The target was a CinA family protein from Gammaproteobacteria.

Target sequence: MPETEIVRICEHIGIRLRELGGHLVTVESCTGGGIAWHITSVSGSSDWFDRSLVTYSNRAKTELAGVPEVLIDEHGAVSEQTAVAMAEGGMAFSGADFALSVTGIAGPDGGSEEKPVGTVCFAWSHRGPGDFRVVETDTRRFPGSRNDVRLASILHALAGFSSMLDRVGNRQGS

Starting nanobody, numbered sequentially along its chain: QVQLQESGGGLVQAGGSLRLSCAASGNTFRNAIMGWYRQAPGKEREFVAAILWAGITAYADSVKGRFTISRDNAKNTVYLQMNSLKPEDTAVYYCASGGLRYWGQGTQVTVSS

A model of the two together, with the target as the first chain:
Amino acid sequence: MPETEIVRICEHIGIRLRELGGHLVTVESCTGGGIAWHITSVSGSSDWFDRSLVTYSNRAKTELAGVPEVLIDEHGAVSEQTAVAMAEGGMAFSGADFALSVTGIAGPDGGSEEKPVGTVCFAWSHRGPGDFRVVETDTRRFPGSRNDVRLASILHALAGFSSMLDRVGNRQGS
Amino acid sequence: QVQLQESGGGLVQAGGSLRLSCAASGNTFRNAIMGWYRQAPGKEREFVAAILWAGITAYADSVKGRFTISRDNAKNTVYLQMNSLKPEDTAVYYCASGGLRYWGQGTQVTVSS
């Protein structure tokens, strides 16, 4: 069941972030705050979860996360470029050590030939020593209803973040 | 707090080039997304270019192909290379960061015909 898997992933993220001494910010669009909802359903998440920015509108992406308007105009709100800007903005605004961002087309409307309904873009970012920063991206097309796409996006965002934390932990010492 | 200092402005003939610099100091975590804006006399401040920490760029249509934004993350400095300058590019150029919370004092660029 996806909810059971999401809880397990959030518990693992918590273990890793406590070990690293880091905090997470999320920047959500199509998921509507669902990532933050699932994270905060896990006891003790306040130890490692800082905040969520729900940048549902394009204006909110600019005002809350500093996403340049012309970046959205050129690449679309659903793009890896916009997802990167959302994650970088979330980290910069909050001071958090890690960010994840999600922007996509949950449907039933809003799709195009190039970006059909179910297209969702992700970014995961973390801050290393000094000004060093790493960003990873992914684009997926999820099947099903609006709620199926939103739930799949929550799961993928959290699973991808968990995997990134495993890689960061291994690099900083086992 | 972030402090931004522009430099590199001046007077140049049409068709010429200038390179602007913006040095950022203070809270470096707030300098992930940086940009250039400009304001001509009697006009509103307008977007010129932006750059993400990861190097992704965006440009206003009026400057595409002529201006290049770049950054040196080790120095917390952003650059604007302005080529093929036109009299319409005459303005005070401002560096901005932190979702437009932090602004420099500006540097004058004057392009004579």
């Amino acid at each position: 069941m996806p909810e059971t898997e999401i809880v397990r992933i959030c518990e693992h993220i918590g273990i890793r972030l406590r070990e690293l001494g880091g905090h997470l910010v999320t920047v959500e669009s199509c998921t509507g705050g669902g990532i933050a909802w699932h994270i905060t359903s896990v006891s003790g998440s306040s130890d490692w979860f800082d905040r969520s920015l729900v940048t549902y509108s394009n204006r909110a992406k600019t005002e809350l996360a500093g996403v340049p308007e012309v970046l959205i105009d050129e690449h679309g709100a659903v793009s890896e470029q916009t997802a990167v800007a959302m994650a970088e903005g979330g980290m910069a605004f909050s001071g958090a050590d890690f960010a994840l961002s999600v922007t996509g087309i949950a449907g039933p409307d809003g799709g195009s030939e190039e970006k059909p309904v179910g297209t969702v873009c992700f970014a995961w970012s973390h801050r290393g020593p000094g000004d060093f920063r790493v960003v990873e991206t992914d684009t997926r097309r999820f099947p099903g209803s609006r709620n199926d796409v939103r739930l799949a996006s929550i799961l993928h965002a959290l699973a991808g973040f968990s995997s990134m934390l495993d890689r960061v932990g291994n690099r900083q010492g086992s | 707090q972030v402090q931004l200092q522009e430099s590199g402005g001046g007077l140049v003939q049409a068709g010429g080039s200038l390179r602007l610099s913006c040095a950022a100091s203070g809270n470096t975590f707030r300098n992930a997304i940086m940009g250039w804006y400009r304001q001509a006399p009697g006009k509103e401040r307008e977007f010129v270019a932006a750059i993400l920490w990861a190097g992704i760029t965006a440009y206003a249509d009026s400057v595409k192909g002529r201006f290049t934004i770049s950054r040196d993350n080790a120095k917390n400095t952003v650059y604007l290379q302005m080529n093929s300058l036109k009299p319409e590019d005459t303005a005070v150029y401002y560096c901005a960061s932190g979702g437009l919370r932090y602004w420099g004092q500006g540097t004058q660029v004057t392009v004579s015909s």

All structures and binding outcomes here were computed, not measured.

## Mutant 1: W53D, A58Y

Both substitutions lay in the nanobody's CDR2 loop. Trp53 had made a backbone hydrogen bond to target Glu88 and rested against Asp131 and Arg133, while the binder's Ala58 touched target Val70 and Leu71.

Predicted affinity fell sharply, and no reliable complex emerged. Aspartate may have been repelled by its acidic neighbours, or tyrosine may have been too bulky.

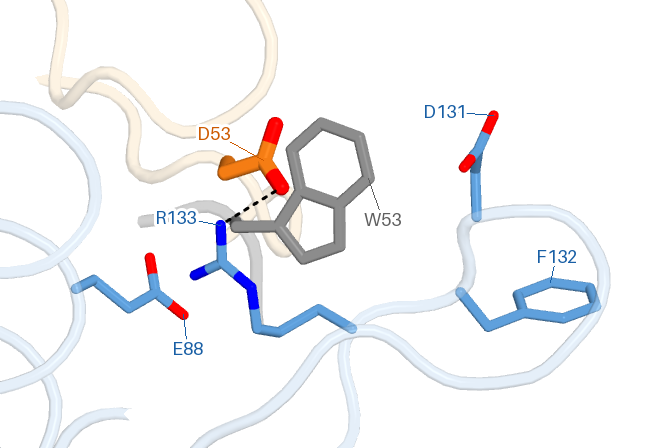
W53D near target Glu88, Asp131 and Arg133, with the old side chain gray, the new one orange and target residues blue. Here and below, any dashes link polar atoms that lie close in one sampled model; only those that persist from model to model count as bonds in the text.

## Mutant 2: A32L, G98A

Ala32 in CDR1 had touched target Glu88, whereas Gly98 in CDR3 had no lasting contact.

Predicted affinity rose, making this the working design. Leu32 reached beyond target Glu88 to Met91, Ala92 and Phe132, while the binder's Ala98 remained unengaged. Extra hydrophobic burial was the likely reason, though neither substitution was tested alone.

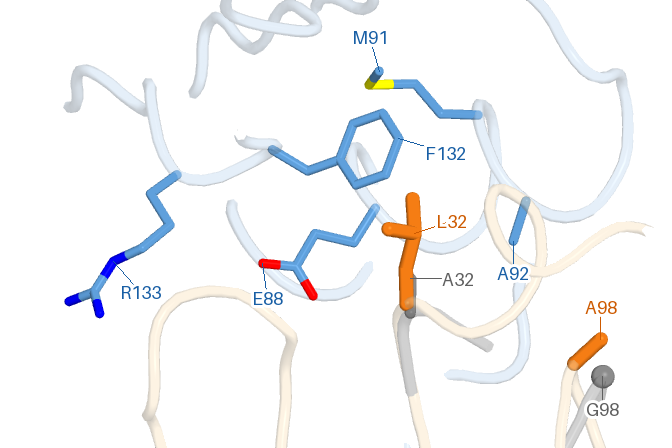
A32L and G98A, with target Glu88, Met91, Ala92 and Phe132.

## Mutant 3: L52P, W53F

CDR2's Leu52 had covered target Val84 and Ala85. Its neighbour Trp53 hydrogen-bonded to target Glu88 and Phe132.

The result was a steep fall in predicted affinity, with no dependable pose. Proline may have distorted the loop, and phenylalanine lacked tryptophan's hydrogen-bond donor.

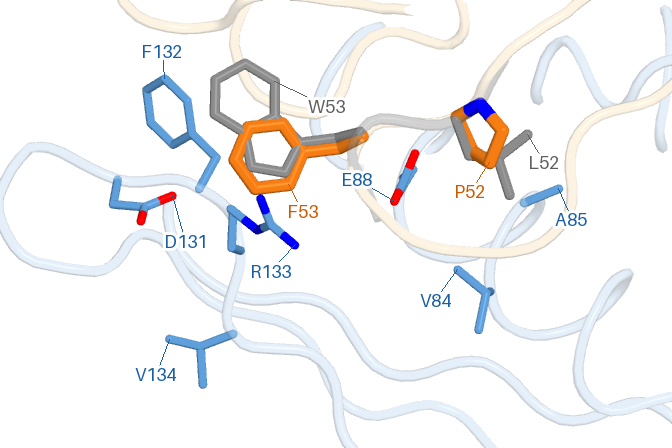
L52P and W53F overlaid on the earlier pose, beside target Val84, Ala85, Glu88 and Phe132.

## Mutant 4: I33P, T57V

Ile33 in CDR1 had nestled against target Pro68, Ala85 and Glu88. CDR2's Thr57 only grazed target Leu71.

Predicted affinity fell a long way, and the binder's placement became uncertain. Proline probably sacrificed packing while constraining the backbone.

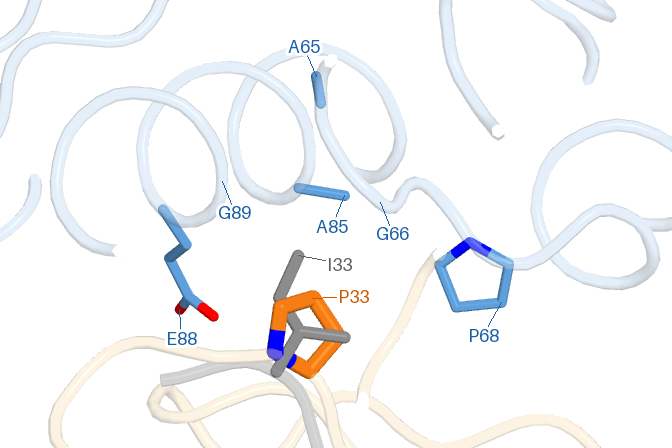
I33P beside target Pro68, Ala85 and Glu88.

## Mutant 5: F29Y, A54V

CDR1's Phe29 had contacted target Met91, Gly95, Arg127 and Phe132. CDR2's Ala54 made a backbone hydrogen bond to target Glu88.

Predicted affinity held about level, so the working design stayed. Tyr29 traded target Met91 and Phe132 for Asp131 and a backbone bond to Arg133. The binder's Val54 kept its bond and reached target Val135. Gains and losses may have cancelled.

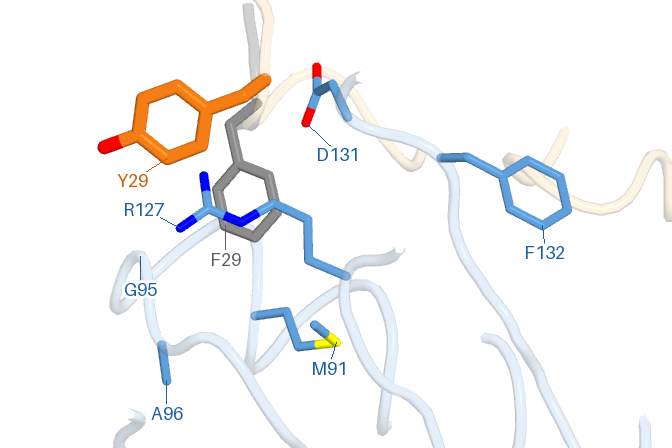
F29Y among target Met91, Gly95, Arg127 and Asp131.

## Mutant 6: I33A, L52F

The binder's Ile33 and Leu52 had shared target Ala85, also touching Pro68 and Val84, respectively.

Predicted affinity fell heavily, leaving no convincing complex. A larger ring at one position apparently could not compensate for a shorter side chain at the other.

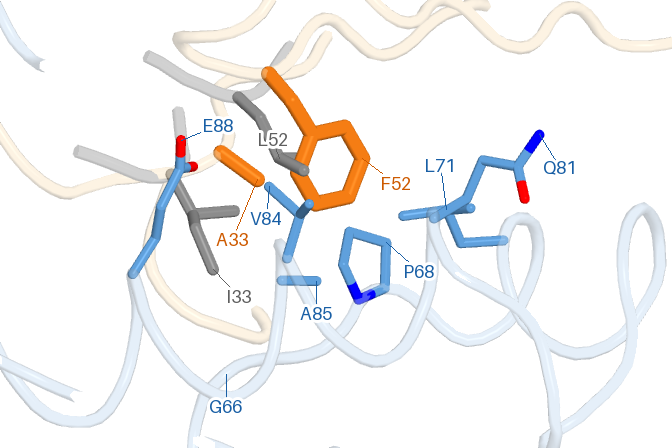
I33A and L52F near target Pro68, Val84 and Ala85.

## Mutant 7: I33Y, A50Y

Both Ile33 and CDR2's Ala50 had leaned on target Pro68.

With this pair, predicted affinity fell steeply. No binding mode could be assigned confidently, perhaps because two tyrosines overcrowded the space around the proline.

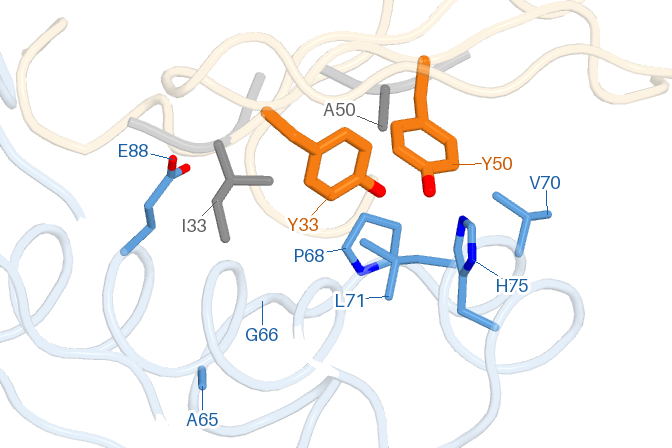
I33Y and A50Y around target Pro68, Val70 and Leu71.

## Mutant 8: L32F, I56T

Leu32 had lain against target Glu88, Met91, Ala92 and Phe132, and CDR2's Ile56 against target Gln81 and Val84.

A large fall in predicted affinity followed. The binder's Phe32 kept most contacts, but Thr56 merely brushed target Leu71 and Gln81. Losing hydrophobic cover over target Val84 plausibly contributed.

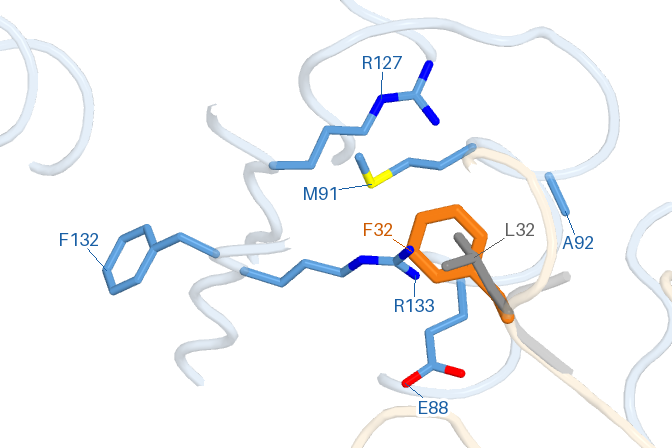
L32F against target Glu88, Met91 and Ala92.

## Mutant 9: I56L, R101T

Ile56 had contacted target Gln81 and Val84, while CDR3's Arg101 lay against target Phe93.

Predicted affinity fell sharply. The binder's Leu56 retained both partners, but Thr101 scarcely reached target Phe93. Either threonine's short reach or leucine's different branching could have been responsible.

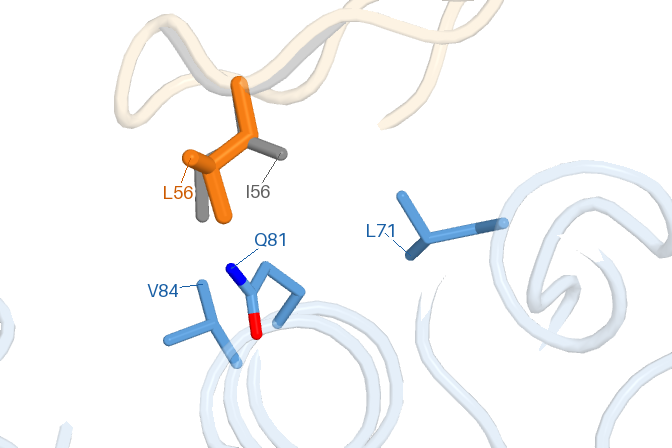
I56L beside target Leu71, Gln81 and Val84.

## Mutant 10: I56V, A58L

Ile56 had sat on target Gln81 and Val84, with the binder's Ala58 facing target Val70 and Leu71.

Predicted affinity fell far below the working design's, and the pose was unreliable. Valine may have left a gap, while leucine, like tyrosine earlier, may have overfilled position 58.

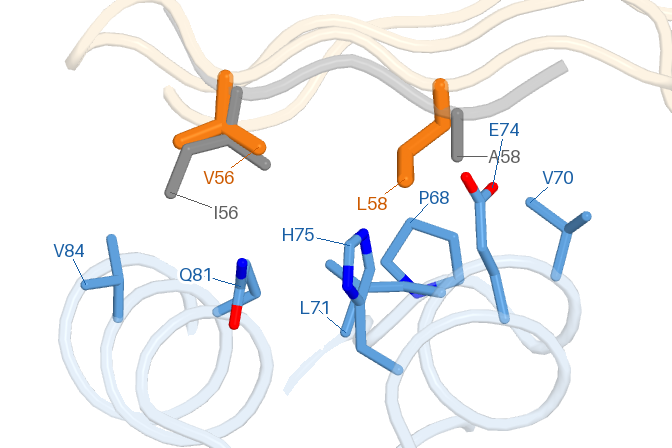
I56V and A58L near target Val70, Leu71, Gln81 and Val84.

## Mutant 11: R30L, G99L

CDR1's Arg30 had hydrogen-bonded to the backbone of target Ala92 and Phe93. CDR3's Gly99 only skimmed target Gly66.

Predicted affinity rose, and both substitutions joined the working design. The binder's Leu30 lost those bonds, but Leu99 covered target Ala65, Ala92 and Phe93, taking over the last from binder Arg101. The new hydrophobic packing probably outweighed the losses.

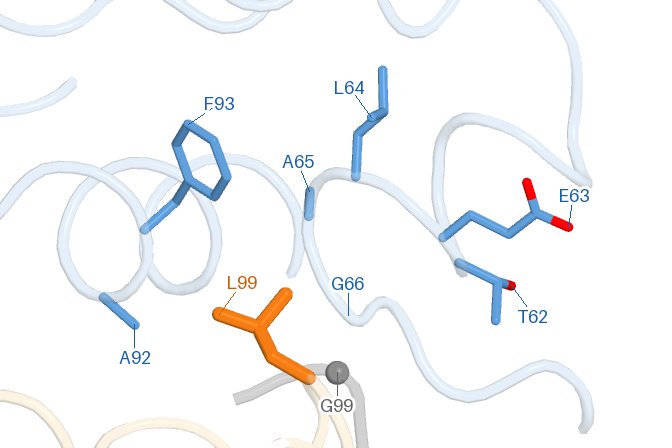
G99L beside target Ala65, Gly66, Ala92 and Phe93.

## Mutant 12: A54Y, A98T

Ala54 had made its backbone bond to target Glu88 and touched Val135. The binder's Ala98 now met target Gly66.

Here predicted affinity fell greatly. Although Thr98 hydrogen-bonded to the backbone of target Gly66, the binder's Tyr54 lost its bond to target Glu88. The ring may have displaced CDR2 in a way the smaller valine had not.

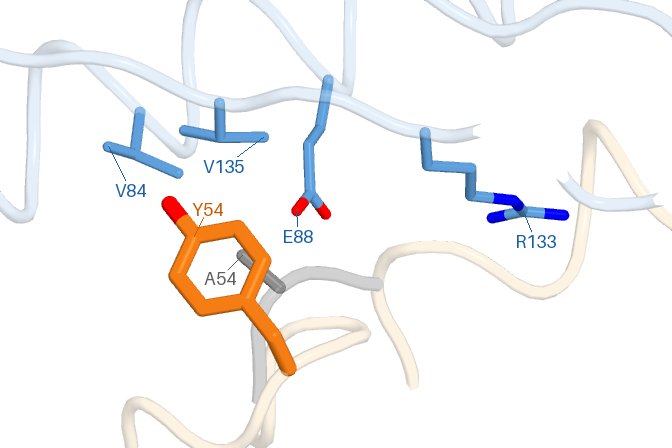
A54Y near target Glu88 and Val135.

## Mutant 13: I33V, W53I

Ile33 had touched target Pro68, Ala85 and Glu88. The binder's Trp53 now made backbone bonds to target Glu88 and Arg133, and rested against Arg127, Asp131 and Arg133.

The fall in predicted affinity was severe, with no trustworthy pose. Both side chains shrank, presumably leaving too little packing.

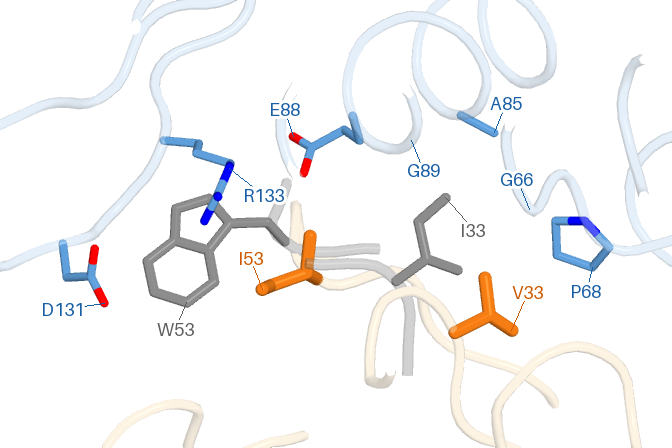
I33V and W53I, with target Pro68, Ala85, Glu88 and Arg133.

## Mutant 14: L52V, W53Q

Leu52 had spanned target Leu71, Val84, Ala85 and Glu88, while the binder's Trp53 bridged target Glu88 and Arg133.

Predicted affinity fell steeply. Val52 no longer reached target Leu71 or Val84, the binder's Gln53 made only glancing contacts, and its Ala54 lost the bond to target Glu88. Smaller side chains seemed to loosen the loop's seating.

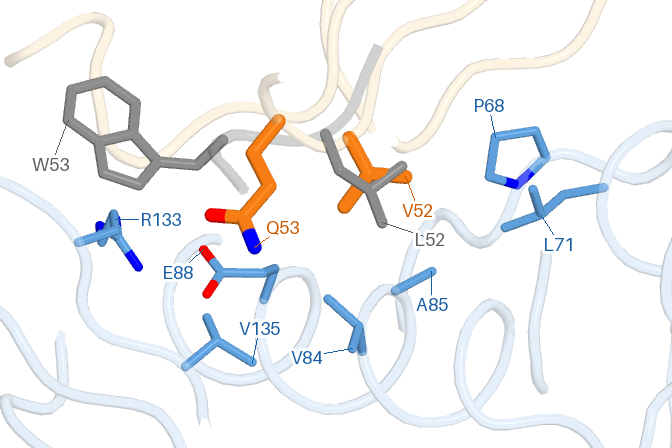
L52V and W53Q facing target Leu71, Val84, Glu88 and Arg133.

## Mutant 15: I33Y, L52R

Ile33 and Leu52 had together covered a largely nonpolar target patch including Pro68, Leu71, Val84 and Ala85.

Predicted affinity fell heavily, without a credible complex. The patch probably accommodated added bulk or a buried charge poorly.

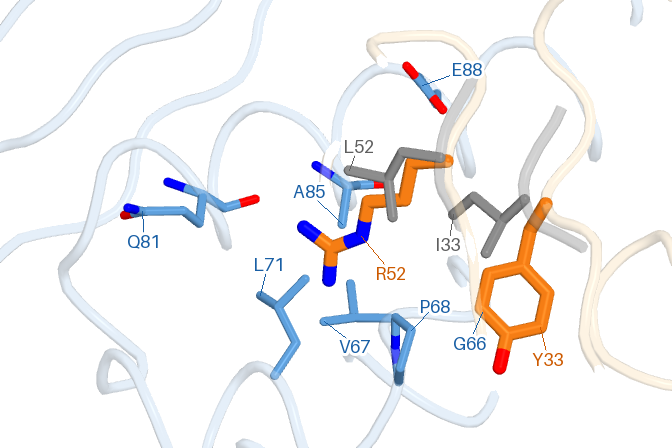
I33Y and L52R overlaid on the earlier pose, near target Pro68, Leu71, Ala85 and Glu88.

## Mutant 16: L32W, W53K

Leu32 and Trp53 had both contacted target Glu88 and Arg127, with the tryptophan also engaging Asp131 and Arg133.

This brought a sharp fall in predicted affinity. Neither replacement packed against target Arg127, and the binder's Lys53 kept only its backbone bond to target Glu88. Lysine was likely a poor stand-in for a flat ring beside two arginines.

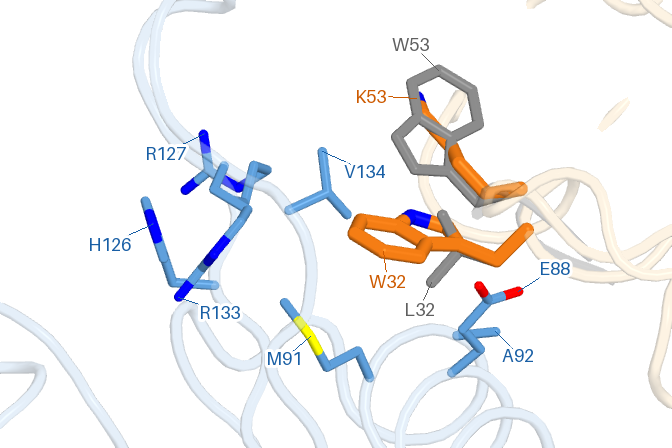
L32W and W53K among target Glu88, Met91, Arg127 and Arg133.

## Mutant 17: L30R, N31L

In CDR1, Leu30 had touched target Ala92, while the binder's Asn31 had no stable partner.

Predicted affinity rose, and this became the working design. The restored Arg30 lay against target Ala92 and Gly95 and hydrogen-bonded to the backbone of Ser94. The binder's Leu31 only grazed target Arg127, but its Phe29 and Leu99 gained target Asp97 and Leu64, respectively. The new bond or a subtle reseating may have helped.

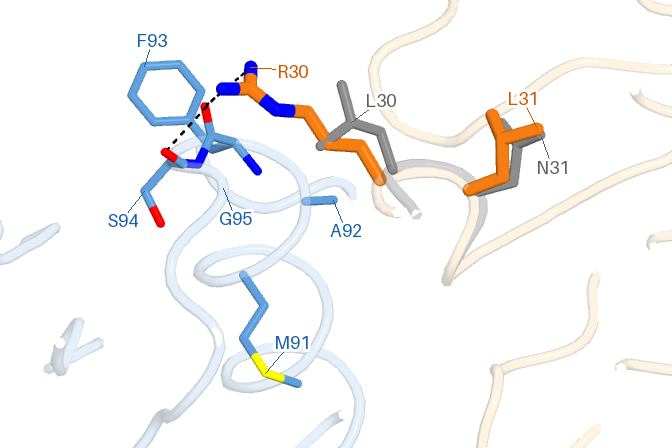
L30R and N31L, with target Ala92, Ser94 and Gly95.

## Mutant 18: F29Y, I33N

Phe29 had rested on target Gly95, Asp97 and Arg127, and the binder's Ile33 on target Pro68, Ala85 and Glu88.

Predicted affinity fell sharply. The binder's Tyr29 made only faint contacts, and Asn33 exchanged its packing for a hydrogen bond to the backbone of target Ala85. Since F29Y had been tolerated in another context, I33N was the likelier cause.

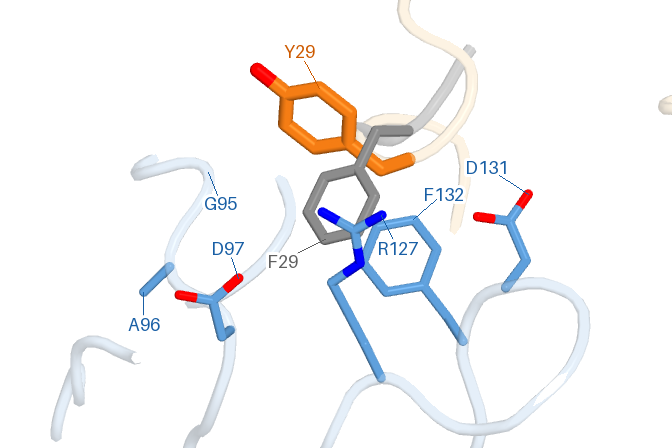
F29Y near target Gly95, Asp97 and Arg127.

## What this target wants

Mutant 17 was the best design, with predicted affinity far above the start. It carried N31L, A32L, G98A and G99L.

Final sequence: QVQLQESGGGLVQAGGSLRLSCAASGNTFRLLIMGWYRQAPGKEREFVAAILWAGITAYADSVKGRFTISRDNAKNTVYLQMNSLKPEDTAVYYCASALLRYWGQGTQVTVSS

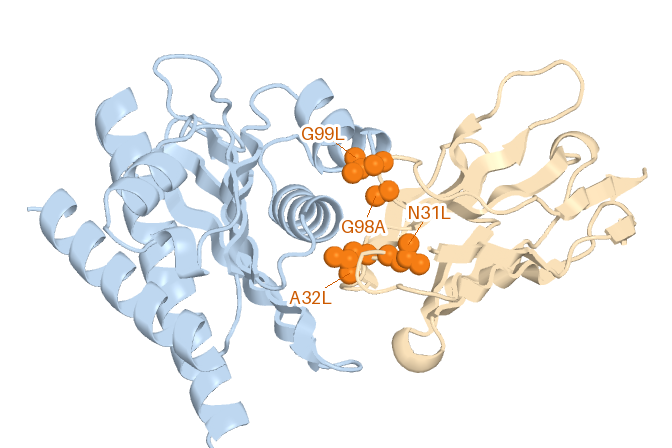
The final complex, with the target pale blue, the binder pale orange and side chains differing from the start as orange spheres.

The predictions favored a closely fitted aliphatic core, with binder Ile33, Leu52 and Ile56 covering target Pro68, Val84 and Ala85. They also favored binder Trp53 against target Arg127 and Arg133, and backbone hydrogen bonds from binder positions 53 and 54 to target Glu88.

Gains came around that core. Favored designs placed leucine at binder position 32, over target Met91 and Ala92, and at 99, over target Ala65 and Phe93. In the best, binder Phe29 and Arg30 engaged the target's rim around Gly95.

The predictions argued for keeping binder positions 50, 54 and 58 small, and against resizing the core residues or replacing them with proline, polar or charged side chains. Because substitutions came in pairs, these single-position preferences remained inferences.